# Nanobody side chains against the strands of a DUF4397 domain

The site on this DUF4397 domain-containing protein from Leptolyngbyaceae poses a problem of mixed chemistry. Its strands place nonpolar side chains and a glycine among glutamates and arginines, so a binder must cover greasy surface while leaving nearby charges paired or solvated.

Target sequence: MAAIYVVIHNQNDVAMSSINGELILVLVARDGAIEAQQPVDIRTATATFQDVPAGNYTIVARHPDLTPTETRYDVGVAENAILGVRYTYNEAQRRLLLIETEMRFLP

Starting nanobody: QLQLVESGGGLVQAGGSMRLSCAASGSISGKTMGWHRQAPGKQRELVAAIQGESTYYDDSVKGRFTISRDNTKNTVYLQMNSLKVEDTAVYYCARRAILEGGRTYWGQGTQVTVSS

Modelled complex:
Amino acid sequence: MAAIYVVIHNQNDVAMSSINGELILVLVARDGAIEAQQPVDIRTATATFQDVPAGNYTIVARHPDLTPTETRYDVGVAENAILGVRYTYNEAQRRLLLIETEMRFLP
Amino acid sequence: QLQLVESGGGLVQAGGSMRLSCAASGSISGKTMGWHRQAPGKQRELVAAIQGESTYYDDSVKGRFTISRDNTKNTVYLQMNSLKVEDTAVYYCARRAILEGGRTYWGQGTQVTVSS
């Protein structure tokens, strides 16, 4: 089993959870099927997916006012690991700047 | 605790070049490292980041700045060419963590001043 942690930041490394009163949605898909989805937390702009199977995932950040409206990132998640993903957008332009990842293995 | 120490800042004329260094107290291999800057009265902004061989640059510095790393010296560099007055800022080295609450480890900063 594994976990996935997603956070959305603006260009100043500040949590960016909503645009026009609508929260950014995070989806995690495995083998072409959505495993889970949730809006980010309004205060922290985080979404956490506990106890997910290891495998090849597509992590998606979605909001109609983002460019792109869906940001997809393909990544393998190892057994007994936590994957961290950070999406960073320019807040005024709502444009994707970079995607960062970090994986930590549990003992 | 990971500690970061910046060096190489100072005064430079517009059009000039400068190289910043960031010595880390421990291994930086496999970690995302970055350079941020804060101009007077502005918010601190990400300038460049590096993870492995992948790099990111803000549009305002793309083509002029180069981030690099030497894992044997646990050092990150920022080569700054074609400097402009608007590049004047305090430059901070950062370890850009995602897990454990997204904790970022900052250096104390080094002043870069570009004069016309």

All structures and binding outcomes here come from computation, and none is measured. Numbering is sequential along each chain and follows no antibody scheme. Residues belong to the binder unless marked as the target's. Each round modifies the best design so far and is compared with it.

## CDR3 and the central strands

Round 1 makes S29->F, E53->G, Y56->F and L99->A, and predicted binding is weaker. In CDR3, L99 lies against target Y5, I82, G84, E102 and R104, whereas alanine only grazes target Y5 and E102. F56 keeps the tyrosine's contacts, and positions 29 and 53 have no lasting ones. Alanine may be too short, although a framework salt bridge from D59 to target R95 also disappears.

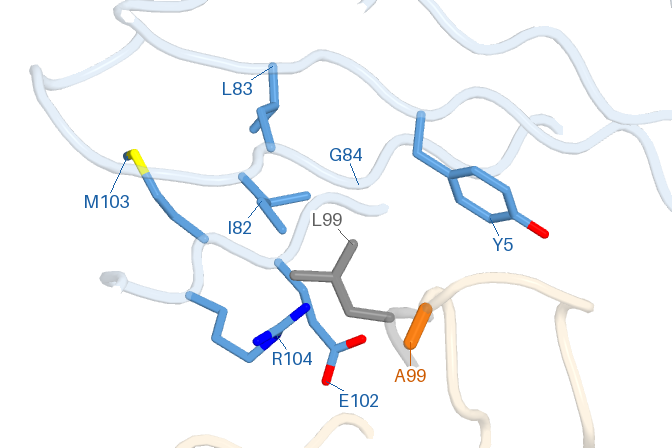
L99->A near target Y5, I82 and E102, with the old side chain gray, the new one orange and target residues blue. Each close-up shows one of several predicted models, with close polar atoms joined by dashes; some don't hold up in repeat predictions, and the text doesn't count them.

Round 2 combines T32->P, Y56->L, I98->R and L99->T. Computed binding goes down sharply, and the nanobody cannot be placed reliably. I98 had occupied the middle of the site, against target Y5, G84 to R86 and E100 to T101, with both packing and a backbone hydrogen bond at target E102. Arginine plausibly suits that close fit poorly, but its effect is not isolated.

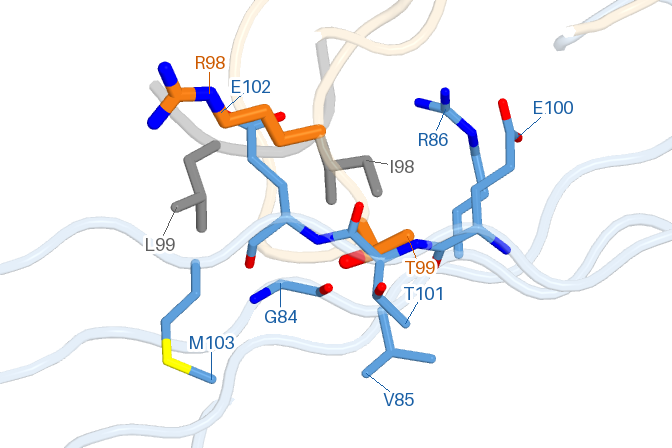
L99->T and I98->R, laid onto the earlier pose, near target G84, R86 and E102.

In round 3, R96->T with I98->L is predicted to impair binding greatly. Threonine touches target E102 but gives up the arginine's salt bridges to target D13 and E100. Leucine, branched differently from isoleucine, loses target Y5, G84, E100 and T101, and the pose shifts. Lost charge pairing, altered shape or both could be responsible.

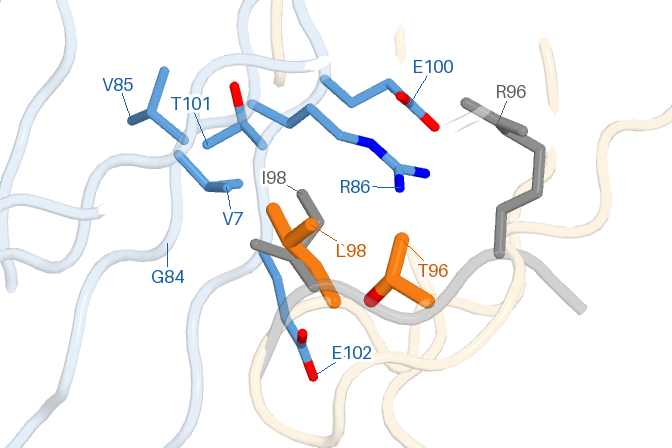
I98->L and R96->T beside target V85, R86, E100 and E102.

## CDR1, CDR2 and the target backbone

Round 4 introduces K31->L and Q51->S. Predicted binding is stronger, and both edits are carried forward. In CDR2, serine keeps glutamine's hydrogen bond to the backbone of target T101 and adds contact with target E100. T32 now bonds to that backbone too, and the L99 backbone bonds to target E102. The shorter side chain may let the loops settle closer, though L31, which has no stable contact, could contribute indirectly.

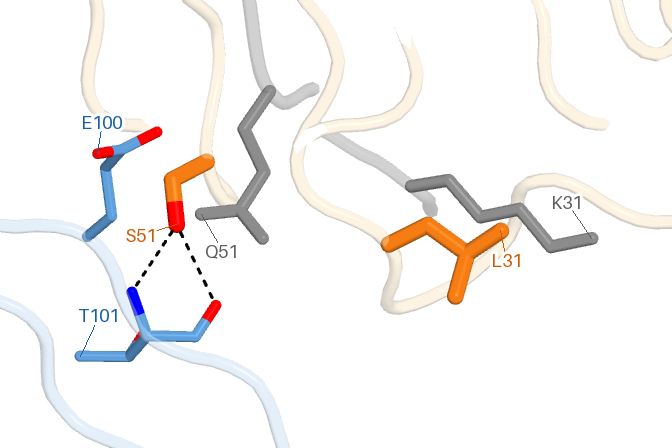
Q51->S and K31->L with target E100 and T101.

## CDR3 and its neighbours around target R86

With R96->V and I98->Y in round 5, predicted binding is far weaker. No dependable pose emerges. Valine cannot reproduce the salt bridges of R96, and a tyrosine ring may be too bulky for the space that I98 fills.

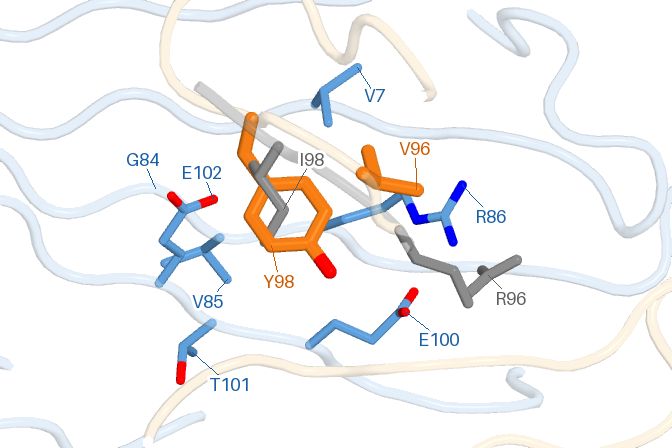
I98->Y and R96->V near target G84, R86 and E100.

Round 6 applies S51->Q, A97->E, L99->A and G102->P, and computed binding goes down steeply. E97 gains a salt bridge to target R104, and P102 reaches target V7 and H9. However, A99 only skims the surface that leucine covered, Q51 loses target E100, and hydrogen bonds from T32 to target T101 and from the R96 backbone to target R86 disappear.

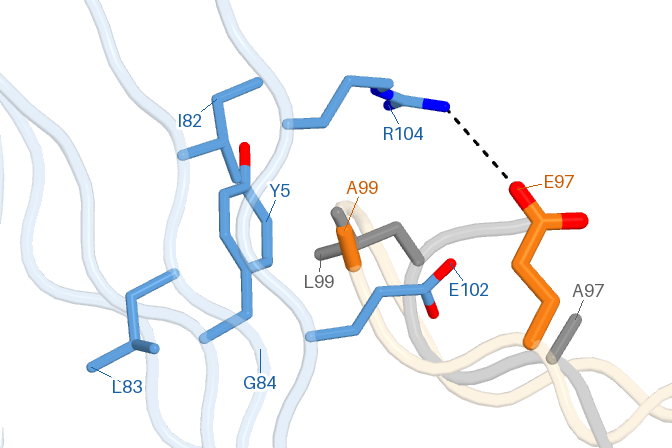
L99->A and A97->E beside target I82, E102 and R104.

Round 7 makes only S51->Q and A97->E, a pair predicted to impair binding severely even without the other edits of round 6. Glutamine again loses target E100, and T32 loses its bond to target T101. E97 keeps alanine's backbone bond to target R86 but forms no salt bridge. Crowding at 51 and an unpaired charge at 97 are both plausible costs.

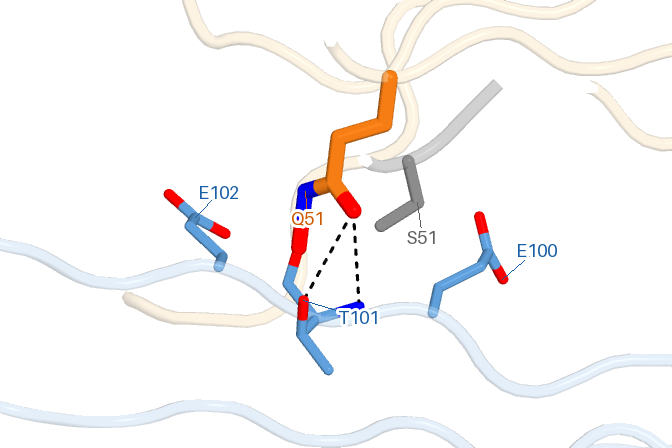
S51->Q next to target E100, T101 and E102.

R96->S and I98->R follow in round 8, where predicted binding is much weaker. The complex has no trustworthy arrangement. Net charge is unchanged, which suggests that an arginine at 98 cannot stand in for the combination of R96 salt bridges and I98 packing.

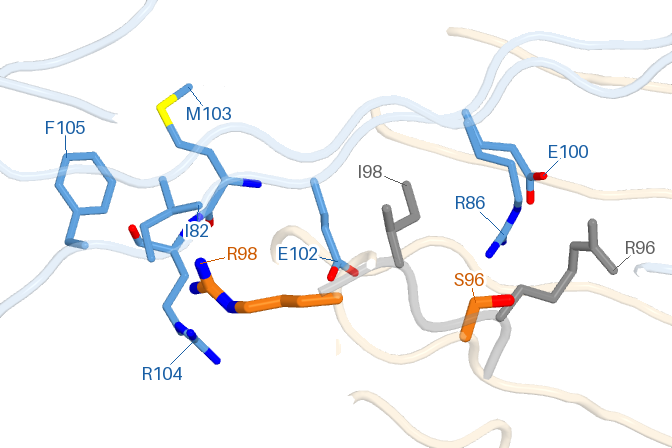
I98->R and R96->S, superposed on the earlier pose, near target R86, E100 and E102.

Round 9 pairs S51->K with I98->H, and computed binding drops a long way. Lysine retains the bond to target T101 but loses contact with target E100. Histidine bonds to and rests against target R86, abandoning the rest of isoleucine's footprint, while L99 leaves target Y5 and G84. A polar contact appears to be a poor exchange for broad packing.

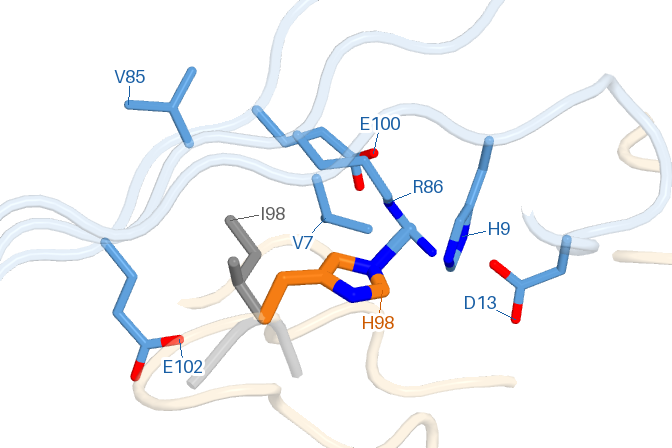
I98->H among target V85, R86, E100 and E102.

In round 10, G30->H, Y56->F, I98->E and G102->W are predicted to impair binding heavily. The placement is too uncertain for new contacts to be read. Glutamate at 98 would sit near target E100 and E102, where repulsion is likely, and replacing two glycines with rings may also crowd the loops.

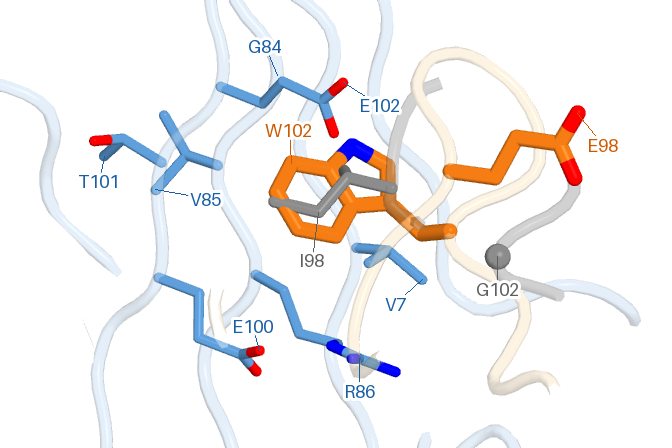
I98->E and G102->W near target V7, R86, E100 and E102.

## The nonpolar flanks and the target glutamates

Round 11 tests Y56->H and L99->N. Predicted binding is about the same, and neither edit is kept. Y56 contacts target L97 and L98, of which histidine retains only the latter, and asparagine merely brushes target Y5. New contacts from T32 to target E102 and from binder E100 to target Y5 may compensate. The packing of L99 thus seems dispensable in some settings.

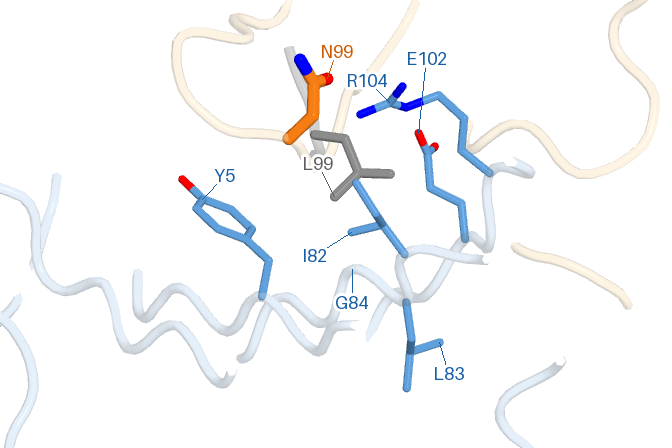
L99->N beside target Y5, I82 and G84.

Round 12 brings T32->S, Y56->F, A97->E and L99->A, and computed binding goes down. S32 trades the bond to target T101 for bonds to target R86, E100 and E102, while F56 and E97 preserve existing contacts. A99 is left with a backbone bond to target Y5, and I98 loses target Y5 and its backbone bond to target E102. A loosened CDR3 may outweigh the new polar contacts.

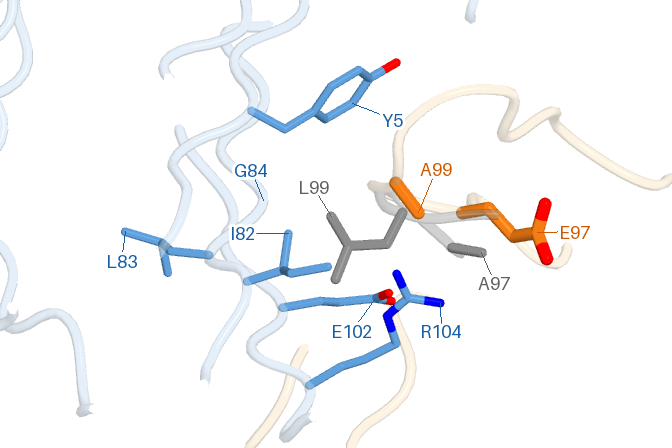
L99->A and A97->E near target Y5, G84 and E102.

After L31->K, T32->S, S51->N and E53->G in round 13, computed binding is essentially level, so the round 4 design stays. Asparagine reproduces serine's contacts with target E100 and T101, suggesting that position 51 accepts short polar residues. S32 bonds to target E100 instead of T101, K31 grazes target E102, and position 53 still has no steady partner.

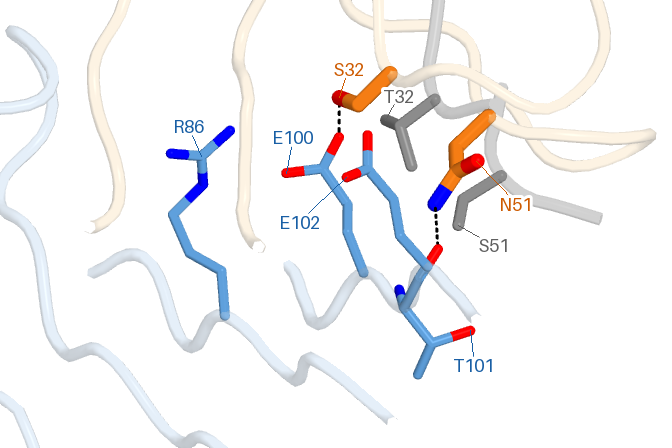
T32->S and S51->N with target R86, E100 and T101.

Round 14 makes I98->D and L99->V, giving far weaker predicted binding. Aspartate forms a salt bridge with target R86 but lies close to target E100 and E102, so repulsion probably offsets the gain. Valine loses target Y5 and G84, and both T32 and S51 release the backbone of target T101.

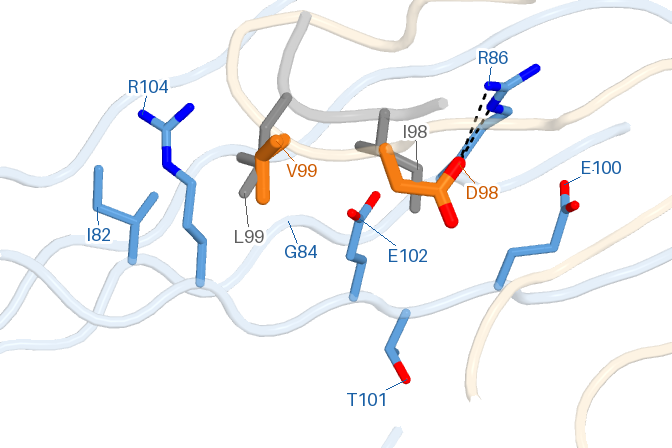
I98->D and L99->V among target R86, E100, E102 and R104.

## CDR1 and the CDR3 residues around I98

In round 15, A97->Y and L99->M are predicted to improve binding, and both are retained. Tyrosine keeps the backbone bond to target R86. Methionine holds target Y5 and I82 and exchanges target G84 and E102 for R104. T32 gains hydrogen bonds to target E102 as I98 loses one. These mixed changes do not clearly explain the gain.

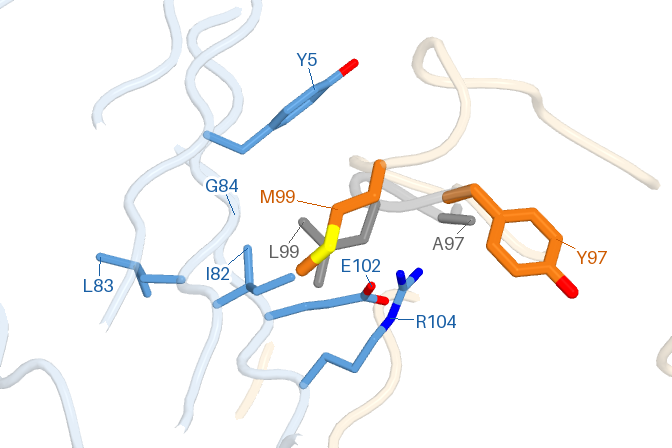
L99->M and A97->Y near target Y5, I82 and R104.

Round 16 combines L31->K, T32->S, Y97->D and M99->A, and predicted binding is weaker. K31 gains a salt bridge to target E102, and S32 switches from that residue to target E100. D97, however, loses the backbone bond to target R86 and brings negative charge near target E102. Alanine gives up methionine's contacts, touching only target E102, and S51 disengages. Repulsion and lost packing may both contribute.

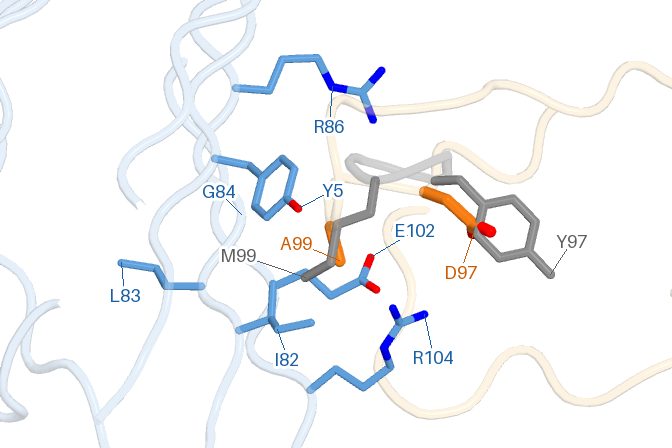
M99->A and Y97->D beside target Y5, R86 and E102.

Round 17 applies T32->P, Y97->A, M99->L and G102->P. Computed binding goes up, and the edits are adopted. P32 replaces threonine's hydrogen bonds with packing against target E100 and E102. Where glycine only brushed target H9 and R86, P102 rests on target V7 and H9. The restored L99 regains target G84, and both its backbone and that of I98 bond to target E102. The prolines may add surface while stiffening their loops, but neither is tested alone, and each also appears in a much poorer combination (rounds 2 and 6).

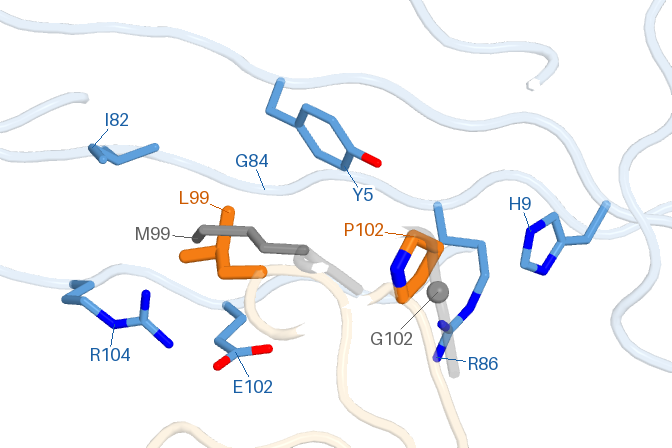
M99->L and G102->P with target Y5, H9, G84 and E102.

## The whole interface

The round 17 design is the best overall, with far stronger predicted binding than the start. Its net edits are K31->L, T32->P, Q51->S and G102->P.

Final sequence: QLQLVESGGGLVQAGGSMRLSCAASGSISGLPMGWHRQAPGKQRELVAAISGESTYYDDSVKGRFTISRDNTKNTVYLQMNSLKVEDTAVYYCARRAILEGPRTYWGQGTQVTVSS

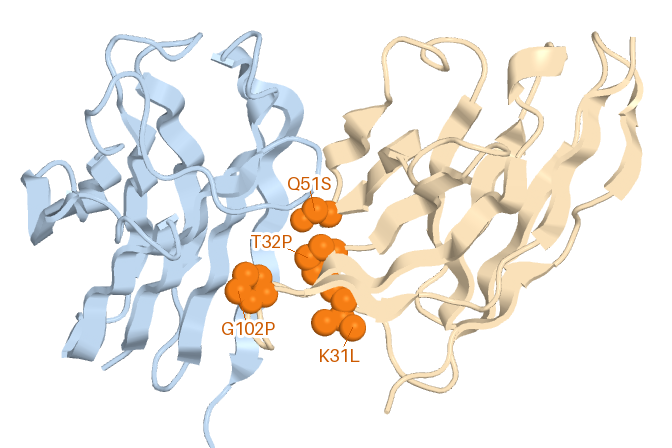
The final complex, with the target pale blue, the binder pale orange and side chains that differ from the start as orange spheres.

The predictions favor a CDR3 built around isoleucine at 98, spanning the central strands, and arginine at 96, paired with target D13 and E100. Every variant replacing either fares far worse, although R96 never changes without I98, and I98 never changes alone. Further salt bridges surround this core, joining binder R95 to target E102, binder E100 to target R104 and binder D59 to target R95. No edit tests those binder residues directly.

Beside the core, the favored designs place leucine or methionine at 99, over target Y5 and I82, though asparagine is tolerated in one combination. They carry an uncharged residue at 97 and a short polar one at 51, bonded to the backbone of target T101. In the best design, prolines at 32 and 102 and leucine at 31 add packing, while Y56 covers target L97 and L98.

The predictions disfavor combinations with charged or aromatic residues, or even leucine, at 98, acids at 97, alanine at 99 and long side chains at 51. On this charged surface, they favor preserving close packing and backbone hydrogen bonds over adding a salt bridge at their expense.